Nanobody mutations at a ferredoxin interface

The target was ferredoxin from Pseudomonadota: MLNEEMRACIDNCIACYRICTEMAANHCLERGGAHLEPDHYRTMLACAEICRSSAQLMMLGTPLHQYSCAACAEICETCADSCRDLDGMEDCVSACEACAASCRKMANA

The starting nanobody, numbered sequentially along its chain, was: EVQLVESGGGLVQPGGSLRLSCAASGFNFSMYMMSWVRQAPGKGLEWVAVINSLSTYIDYVDSVKGRFTISRDNAKKSLYLQMNSLRAEDTAVYYCARPSAKGGYRSLDLAVRGQGTLVTVSS

Computed backbone of the complex, before any changes:
């Protein structure tokens, strides 16, 4: 069975994947303007993808998650930065922070 | 101007409690992860605790787990550290800090650090 730290990281990644996807496809599309700036929007999509993949690799119980978790930490930090200047993105910032912090820990585990 | 101002330090006996506060200004506090770091006399900085922007991720250095509680009030732009069951080895200057995004949660690469508040645990 996976240890508590890894399960928490899996949960953080799943939450971040859901939040980034929902906010990009709904909040950002509806708000337009800066919320649809291409670099920002693509960053949110990239973040969602790496979070989903990292959760899967951790669930498989092999050390292969270390590679995706390292990338996930960096991409989530970038996504949080991109969201900090945009109104209504607090949940995305918080989710990306939690995912980045736990993934950085798991990348070294 | 970004500022972090700590308060609540003092002299306390072993087993006692203190609550540290940090007032933040000059940035959107509710959008940033925050941490406490400390520096014992003659030692380097040590990371103590971290809390993300909406308090959904919290972590501590092993030596303080179960004794210290980090918290924040985004409406008041304030960060707190409740310190219980204090020990002599907790003696240090405690700093409120905003960690650099690139350093991870245990990083001592700090974007902003306050001036610190001294905690002395002594008989």
């Amino acid at each position: 069975m996976l240890n508590e730290e890894m399960r928490a990281c899996i949960d953080n990644c799943i939450a971040c994947y859901r939040i980034c996807t929902e906010m990009a496809a709904n909040h950002c599309l509806e708000r337009g303007g800066a919320h649809l700036e291409p670099d920002h929007y693509r960053t949110m999509l990239a973040c969602a993808e790496i979070c989903r993949s990292s959760a899967q690799l951790m669930m498989l119980g092999t050390p292969l998650h270390q590679y995706s978790c390292a990338a996930c930490a960096e991409i989530c930090e970038t996504c949080a930065d991109s969201c900090r200047d945009l109104d209504g993105m607090e949940d995305c910032v918080s989710a990306c922070e939690a995912c980045a912090a736990s993934c950085r820990k798991m990348a070294n585990a | 101007e970004v500022q972090l101002v700590e308060s609540g330090g003092g002299l306390v006996q072993p087993g006692g409690s203190l609550r540290l506060s940090c007032a933040a200004s000059g940035f959107n506090f509710s959008m940033y992860m925050m941490s406490w770091v400390r520096q014992a006399p003659g030692k380097g900085l040590e990371w103590v605790a971290v809390i993300n922007s909406l308090s959904t991720y919290i972590d501590y250095v092993d030596s303080v787990k179960g004794r210290f509680t980090i918290s924040r009030d985004n409406a008041k732009k304030s960060l707190y550290l409740q310190m219980n069951s204090l020990r002599a080895e907790d003696t240090a200057v405690y700093y409120c800090a905003r960690p650099s995004a690139k350093g991870g949660y245990r990083s001592l690469d700090l974007a902003v650090r306050g001036q610190g508040t001294l905690v002395t645990v002594s008989s």

All structures and binding effects here were computed, and would need experiments to confirm them.

1. Incorporating p.Arg106Trp was predicted to boost affinity. In the binder's CDR3, Arg106 had put a positive charge near target Lys105. Tryptophan lay against target Ala101, Arg104 and Lys105, and the binder's own Ala101 gained contact with target Glu77. Trading repulsion for a broad aromatic surface probably helped. This variant became the baseline.

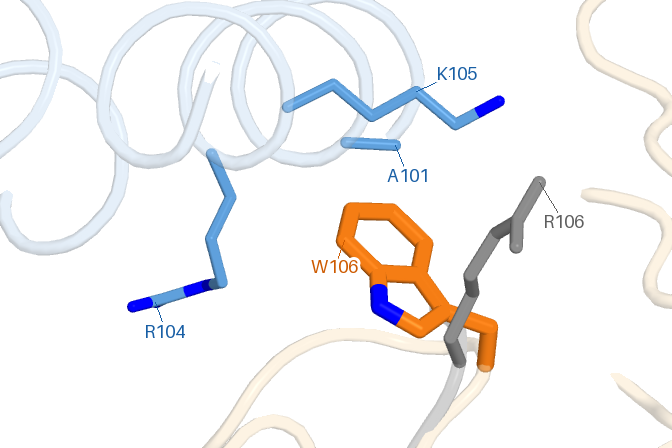
The p.Arg106Trp site, with the old side chain gray, the new one orange, and target Ala101, Arg104 and Lys105 blue. Only one of the repeated predictions is pictured each time, with dashes for its possible hydrogen bonds; the description keeps to bonds found in a majority of the models.

2. The bottom line on p.Met31Lys was poorer predicted binding. This CDR1 methionine had rested against target Arg84, Glu90 and Val93. Lysine added a salt bridge to Glu90 and a hydrogen bond to the Arg84 backbone, but lost Val93. That nonpolar contact may have been worth more than the new polar ones, and methionine stayed.

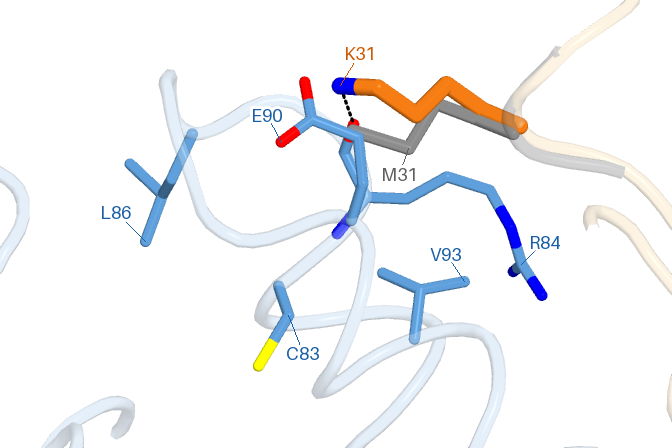
The p.Met31Lys site with target Arg84, Glu90 and Val93.

3. As for p.Tyr57Trp, it seemed to hurt modelled binding. Either ring at this CDR2 position met target Ala98 and Ala101, so the larger one gained no partner, while binder Ala101 lost contact with target Glu77. The contacts did not clearly explain the decline. Tyrosine was kept.

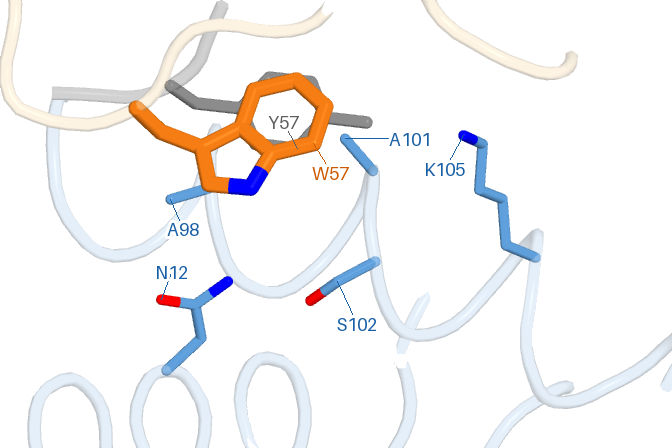
The p.Tyr57Trp site with target Ala98, Ala101 and Ser102.

4. The p.Ser53Met/p.Thr56Leu/p.Ala101Thr/p.Gly103Ala variant showed greatly reduced predicted binding and could not be placed reliably on the target. In CDR2, Ser53 and Thr56 had hydrogen-bonded to target Glu97 and Ser94, respectively. Losing both hydroxyls was a plausible cause, though the CDR3 mutations could have contributed. The baseline stood.

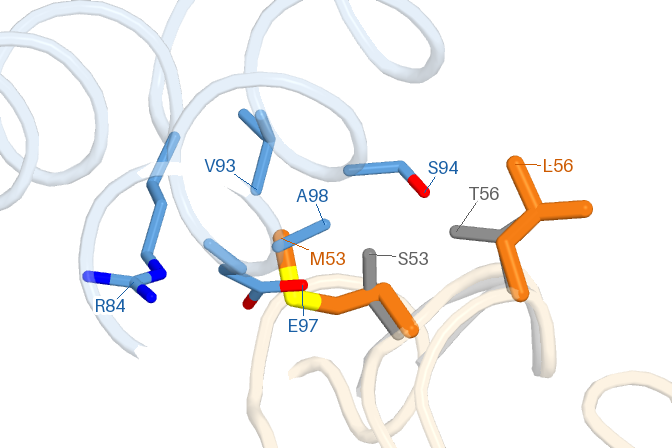
Mutations p.Ser53Met/p.Thr56Leu, laid onto the earlier design's pose, with target Ser94 and Glu97.

5. Incorporating p.Leu54Gly/p.Ser100Asn/p.Lys102Arg/p.Gly104Asn raised the expected affinity. In CDR2, position 54 exchanged leucine's packing against target Glu90 and Ser94 for a backbone hydrogen bond to Ser94. In CDR3, Arg102 reached target Glu77 as binder Ala101 left it, Asn104 settled against target Arg104, and position 100 still had no lasting partner. No single mutation could be credited, and all four entered the baseline.

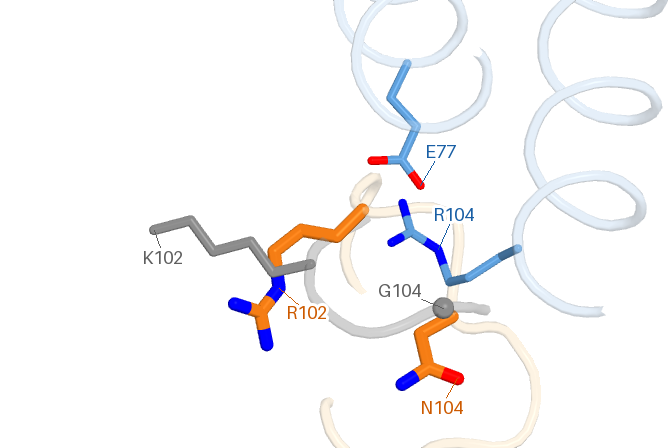
Mutations p.Lys102Arg/p.Gly104Asn with target Glu77 and Arg104.

6. For p.Asn52Gln, the upshot was far poorer predicted binding. Asn52 in CDR2 had hydrogen-bonded to both the backbone and side chain of target Ser94 while touching Glu97. Glutamine left no dependable binding geometry, suggesting that one extra methylene pushed the amide out of position. Asparagine stayed.

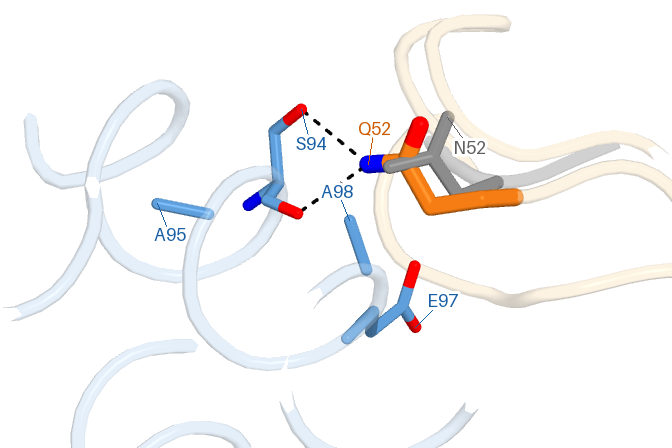
The p.Asn52Gln site with target Ser94 and Glu97.

7. The combination p.Asn28Asp/p.Met31Gln/p.Met33Phe/p.Asn104Gly seemed to hurt computed binding badly, and yielded no trustworthy complex. In CDR1, Met31 had covered target Arg84, Glu90 and Val93, and Met33 had lain against Glu97. A polar amide and a rigid ring may have fitted poorly there, although the Asn104 side chain that met target Arg104 was also gone. The baseline was unchanged.

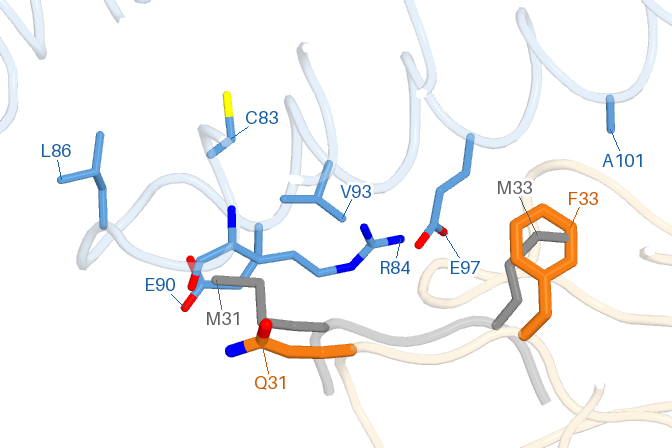
Mutations p.Met31Gln/p.Met33Phe with target Arg84, Glu90, Val93 and Glu97.

8. The p.Gly103Arg/p.Asn104Gly/p.Tyr105Leu/p.Trp106Arg variant showed reduced binding in the prediction. Leu105 still touched target Ala101, but CDR3 positions 104 and 106 let go of target Arg104 and Lys105, and binder Met33 lost its backbone hydrogen bond to target Glu97. A hydrogen bond from Tyr57 to target Lys105 and a salt bridge from Arg102 to target Glu74 apparently did not compensate. The variant was dropped.

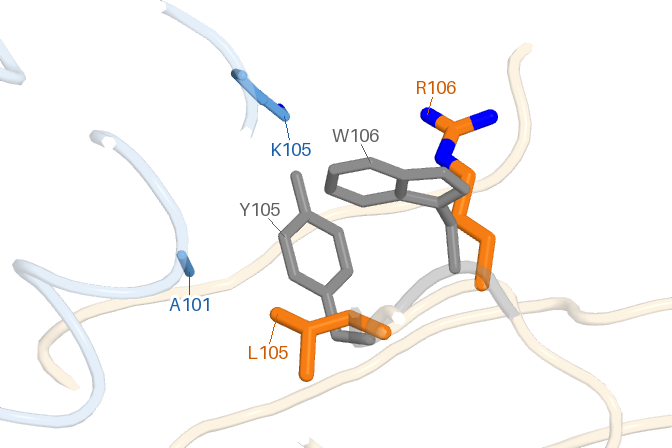
Mutations p.Tyr105Leu/p.Trp106Arg with target Ala101 and Lys105.

9. Incorporating p.Asn28Glu/p.Gly54Arg/p.Tyr57Arg/p.Asp59Glu was predicted to cut affinity sharply, and left the binder's placement uncertain. Bulky, charged arginines replaced the glycine beside target Ser94 and the ring over target Ala98 and Ala101, while the acid paired with target Lys105 grew longer. Any of these could have disturbed CDR2, and none of the mutations was kept.

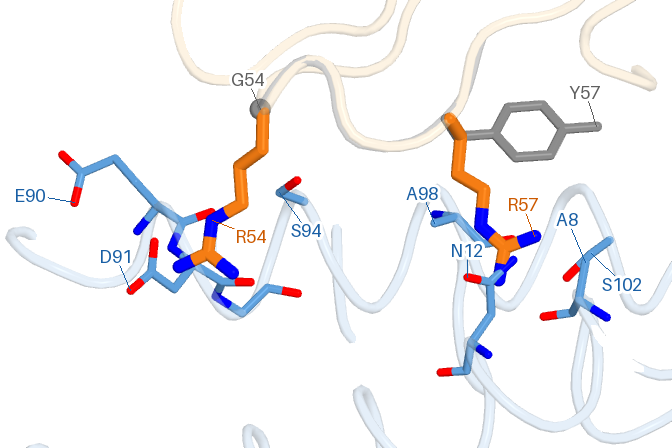
Mutations p.Gly54Arg/p.Tyr57Arg, laid onto the earlier design's pose, with target Glu90, Ser94 and Ala98.

10. The bottom line on p.Ala101Val was essentially unaffected predicted binding. This CDR3 alanine had only grazed target Glu77, Asp81 and Arg84. Valine made firmer contact with Arg84, but a little more hydrocarbon seemingly offered little on so charged a patch. The baseline retained alanine.

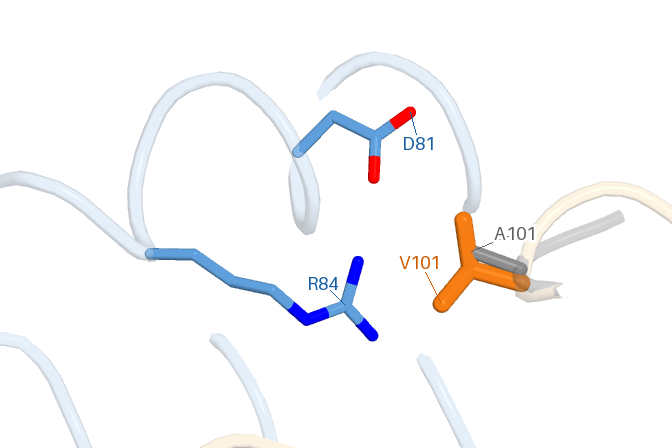
The p.Ala101Val site with target Asp81 and Arg84.

11. As for p.Ser53Arg/p.Tyr57Thr/p.Ala101Leu/p.Tyr105Phe, it appeared to damage modelled binding severely, with no reliable bound arrangement. It removed both the Ser53 hydroxyl that bonded to target Glu97 and the Tyr57 ring that covered target Ala98 and Ala101. These CDR2 losses were likely contributors, but could not be separated from the CDR3 mutations. The baseline held.

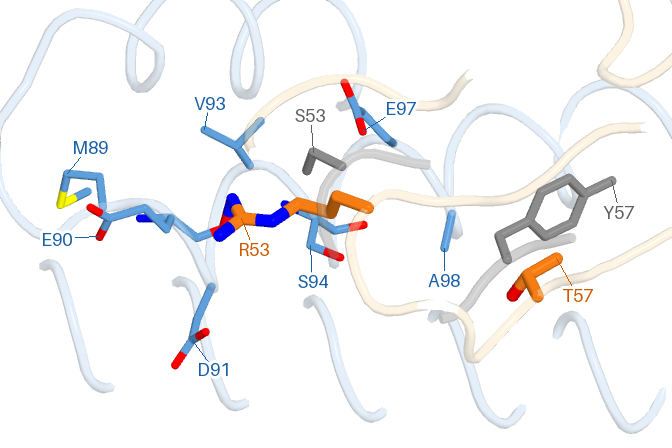
Mutations p.Ser53Arg/p.Tyr57Thr with target Ser94, Glu97 and Ala98.

12. The p.Ala101Ser variant showed improved predicted binding. Where alanine had only brushed the target, Ser101 formed a backbone hydrogen bond to target Arg104, and binder Tyr57 gained contact with target Ser102. Because the bond came from the backbone and valine had not helped, a small polar residue may have worked by adjusting the loop. This became the baseline.

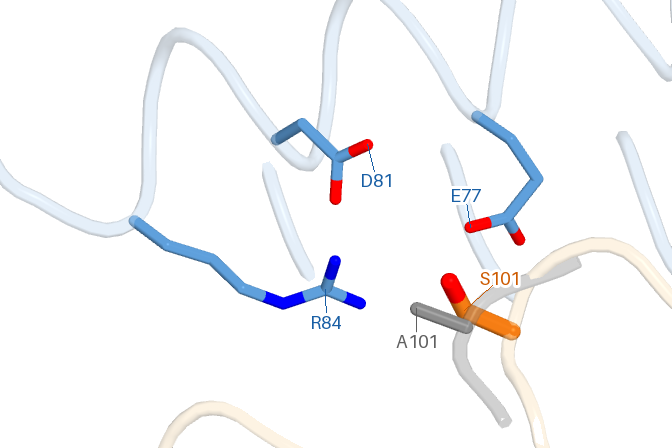
The p.Ala101Ser site with target Glu77, Asp81 and Arg84.

13. Incorporating p.Ser53Gly/p.Gly54Asp/p.Ser101Asn/p.Asn104Ser greatly lowered the computed affinity. Binder positions 53 and 101 lost their hydrogen bonds to target Glu97 and Arg104, and Asp54 brought a like charge near target Asp91. Binder Asn52 and Thr56 also each lost a bond to target Ser94. Arg102 gained a salt bridge to target Glu97 but approached the positive Arg84. The frayed CDR2 network probably mattered, and the variant was set aside.

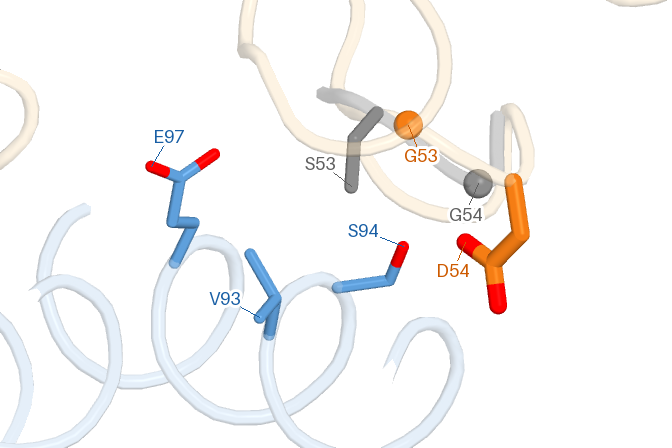
Mutations p.Ser53Gly/p.Gly54Asp with target Val93, Ser94 and Glu97.

14. For p.Ser53Asn, the verdict was poorer predicted binding. Asparagine bonded to the backbones of target Glu90 and Ser94 and touched Val93, but gave up serine's side-chain bond to Glu97. Neighbouring binder Gly54 also lost its bond to target Ser94. The original bonds seemed more valuable than their replacements, and serine stayed.

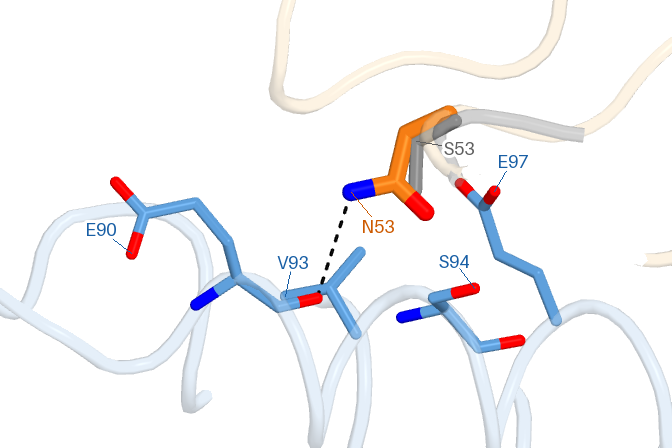
The p.Ser53Asn site with target Glu90, Val93, Ser94 and Glu97.

15. The combination p.Tyr32Trp/p.Met33His/p.Gly54Thr/p.Trp106Ala seemed very harmful to predicted binding, and no convincing complex emerged. It altered CDR1 side chains resting on target Arg84 and Glu97, added bulk beside target Ser94, and removed the ring lying on target Arg104 and Lys105. The cause could not be narrowed down, and the baseline remained.

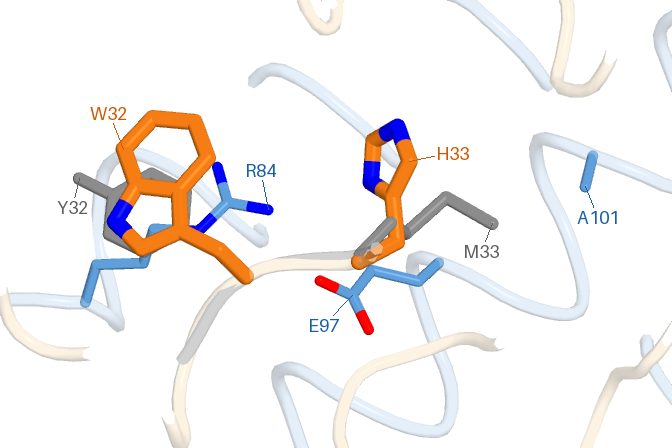
Mutations p.Tyr32Trp/p.Met33His, laid onto the earlier design's pose, with target Arg84, Glu97 and Ala101.

16. The p.Tyr32Glu/p.Ser53His/p.Asp59Glu/p.Ser101Trp variant showed much weaker modelled binding and no well-defined position on the target. Rings replaced the small serines that had bonded to target Glu97 and Arg104, possibly crowding both sites. The binder's partners for target Arg84 and Lys105 changed too, so no one mutation could be blamed. None was carried forward.

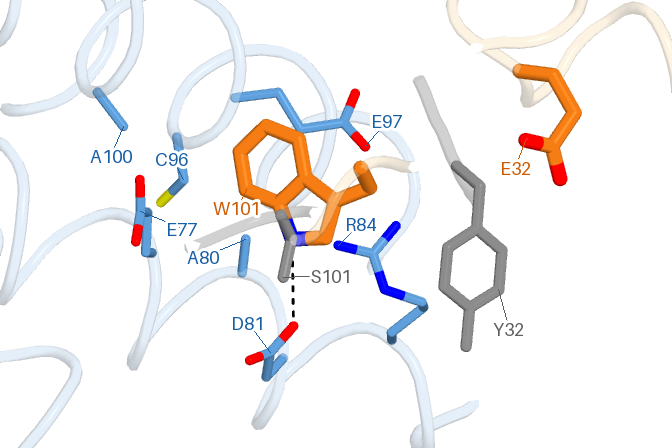
Mutations p.Tyr32Glu/p.Ser101Trp with target Glu77, Asp81, Arg84 and Glu97.

The best design carried p.Leu54Gly/p.Ser100Asn/p.Ala101Ser/p.Lys102Arg/p.Gly104Asn/p.Arg106Trp, had a confidently modelled interface, and was predicted to bind far better than the start: EVQLVESGGGLVQPGGSLRLSCAASGFNFSMYMMSWVRQAPGKGLEWVAVINSGSTYIDYVDSVKGRFTISRDNAKKSLYLQMNSLRAEDTAVYYCARPNSRGNYWSLDLAVRGQGTLVTVSS

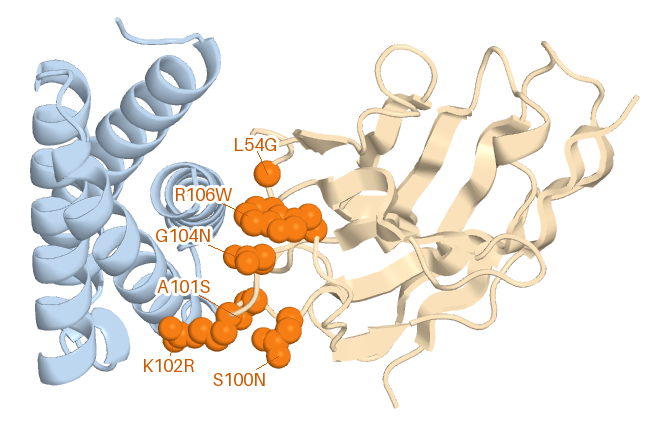
The whole final complex, with the target pale blue, the binder pale orange, and side chains that differ from the start as orange spheres.

The predictions favored small CDR2 residues hydrogen-bonding to target Ser94 and Glu97: Asn52, Ser53, Gly54 and Thr56. Around them, they favored keeping Met31 against target Val93, Tyr32 against Arg84, Met33 against Glu97, Tyr57 over Ala98 and Ala101, and Asp59 paired with Lys105, although binder positions 32, 33, 54, 56 and 59 were never changed alone.

In CDR3, they favored aromatic Trp106 against target Arg104 and Lys105, and a small, polar Ser101. Arg102, which arrived with other mutations, ended up in salt bridges with target Glu74 and Asp81. They argued against like charges near target Lys105 and possibly Asp91, longer side chains at binder positions 52 and 53, a larger ring at 57, and trading the nonpolar contact of Met31 for a salt bridge.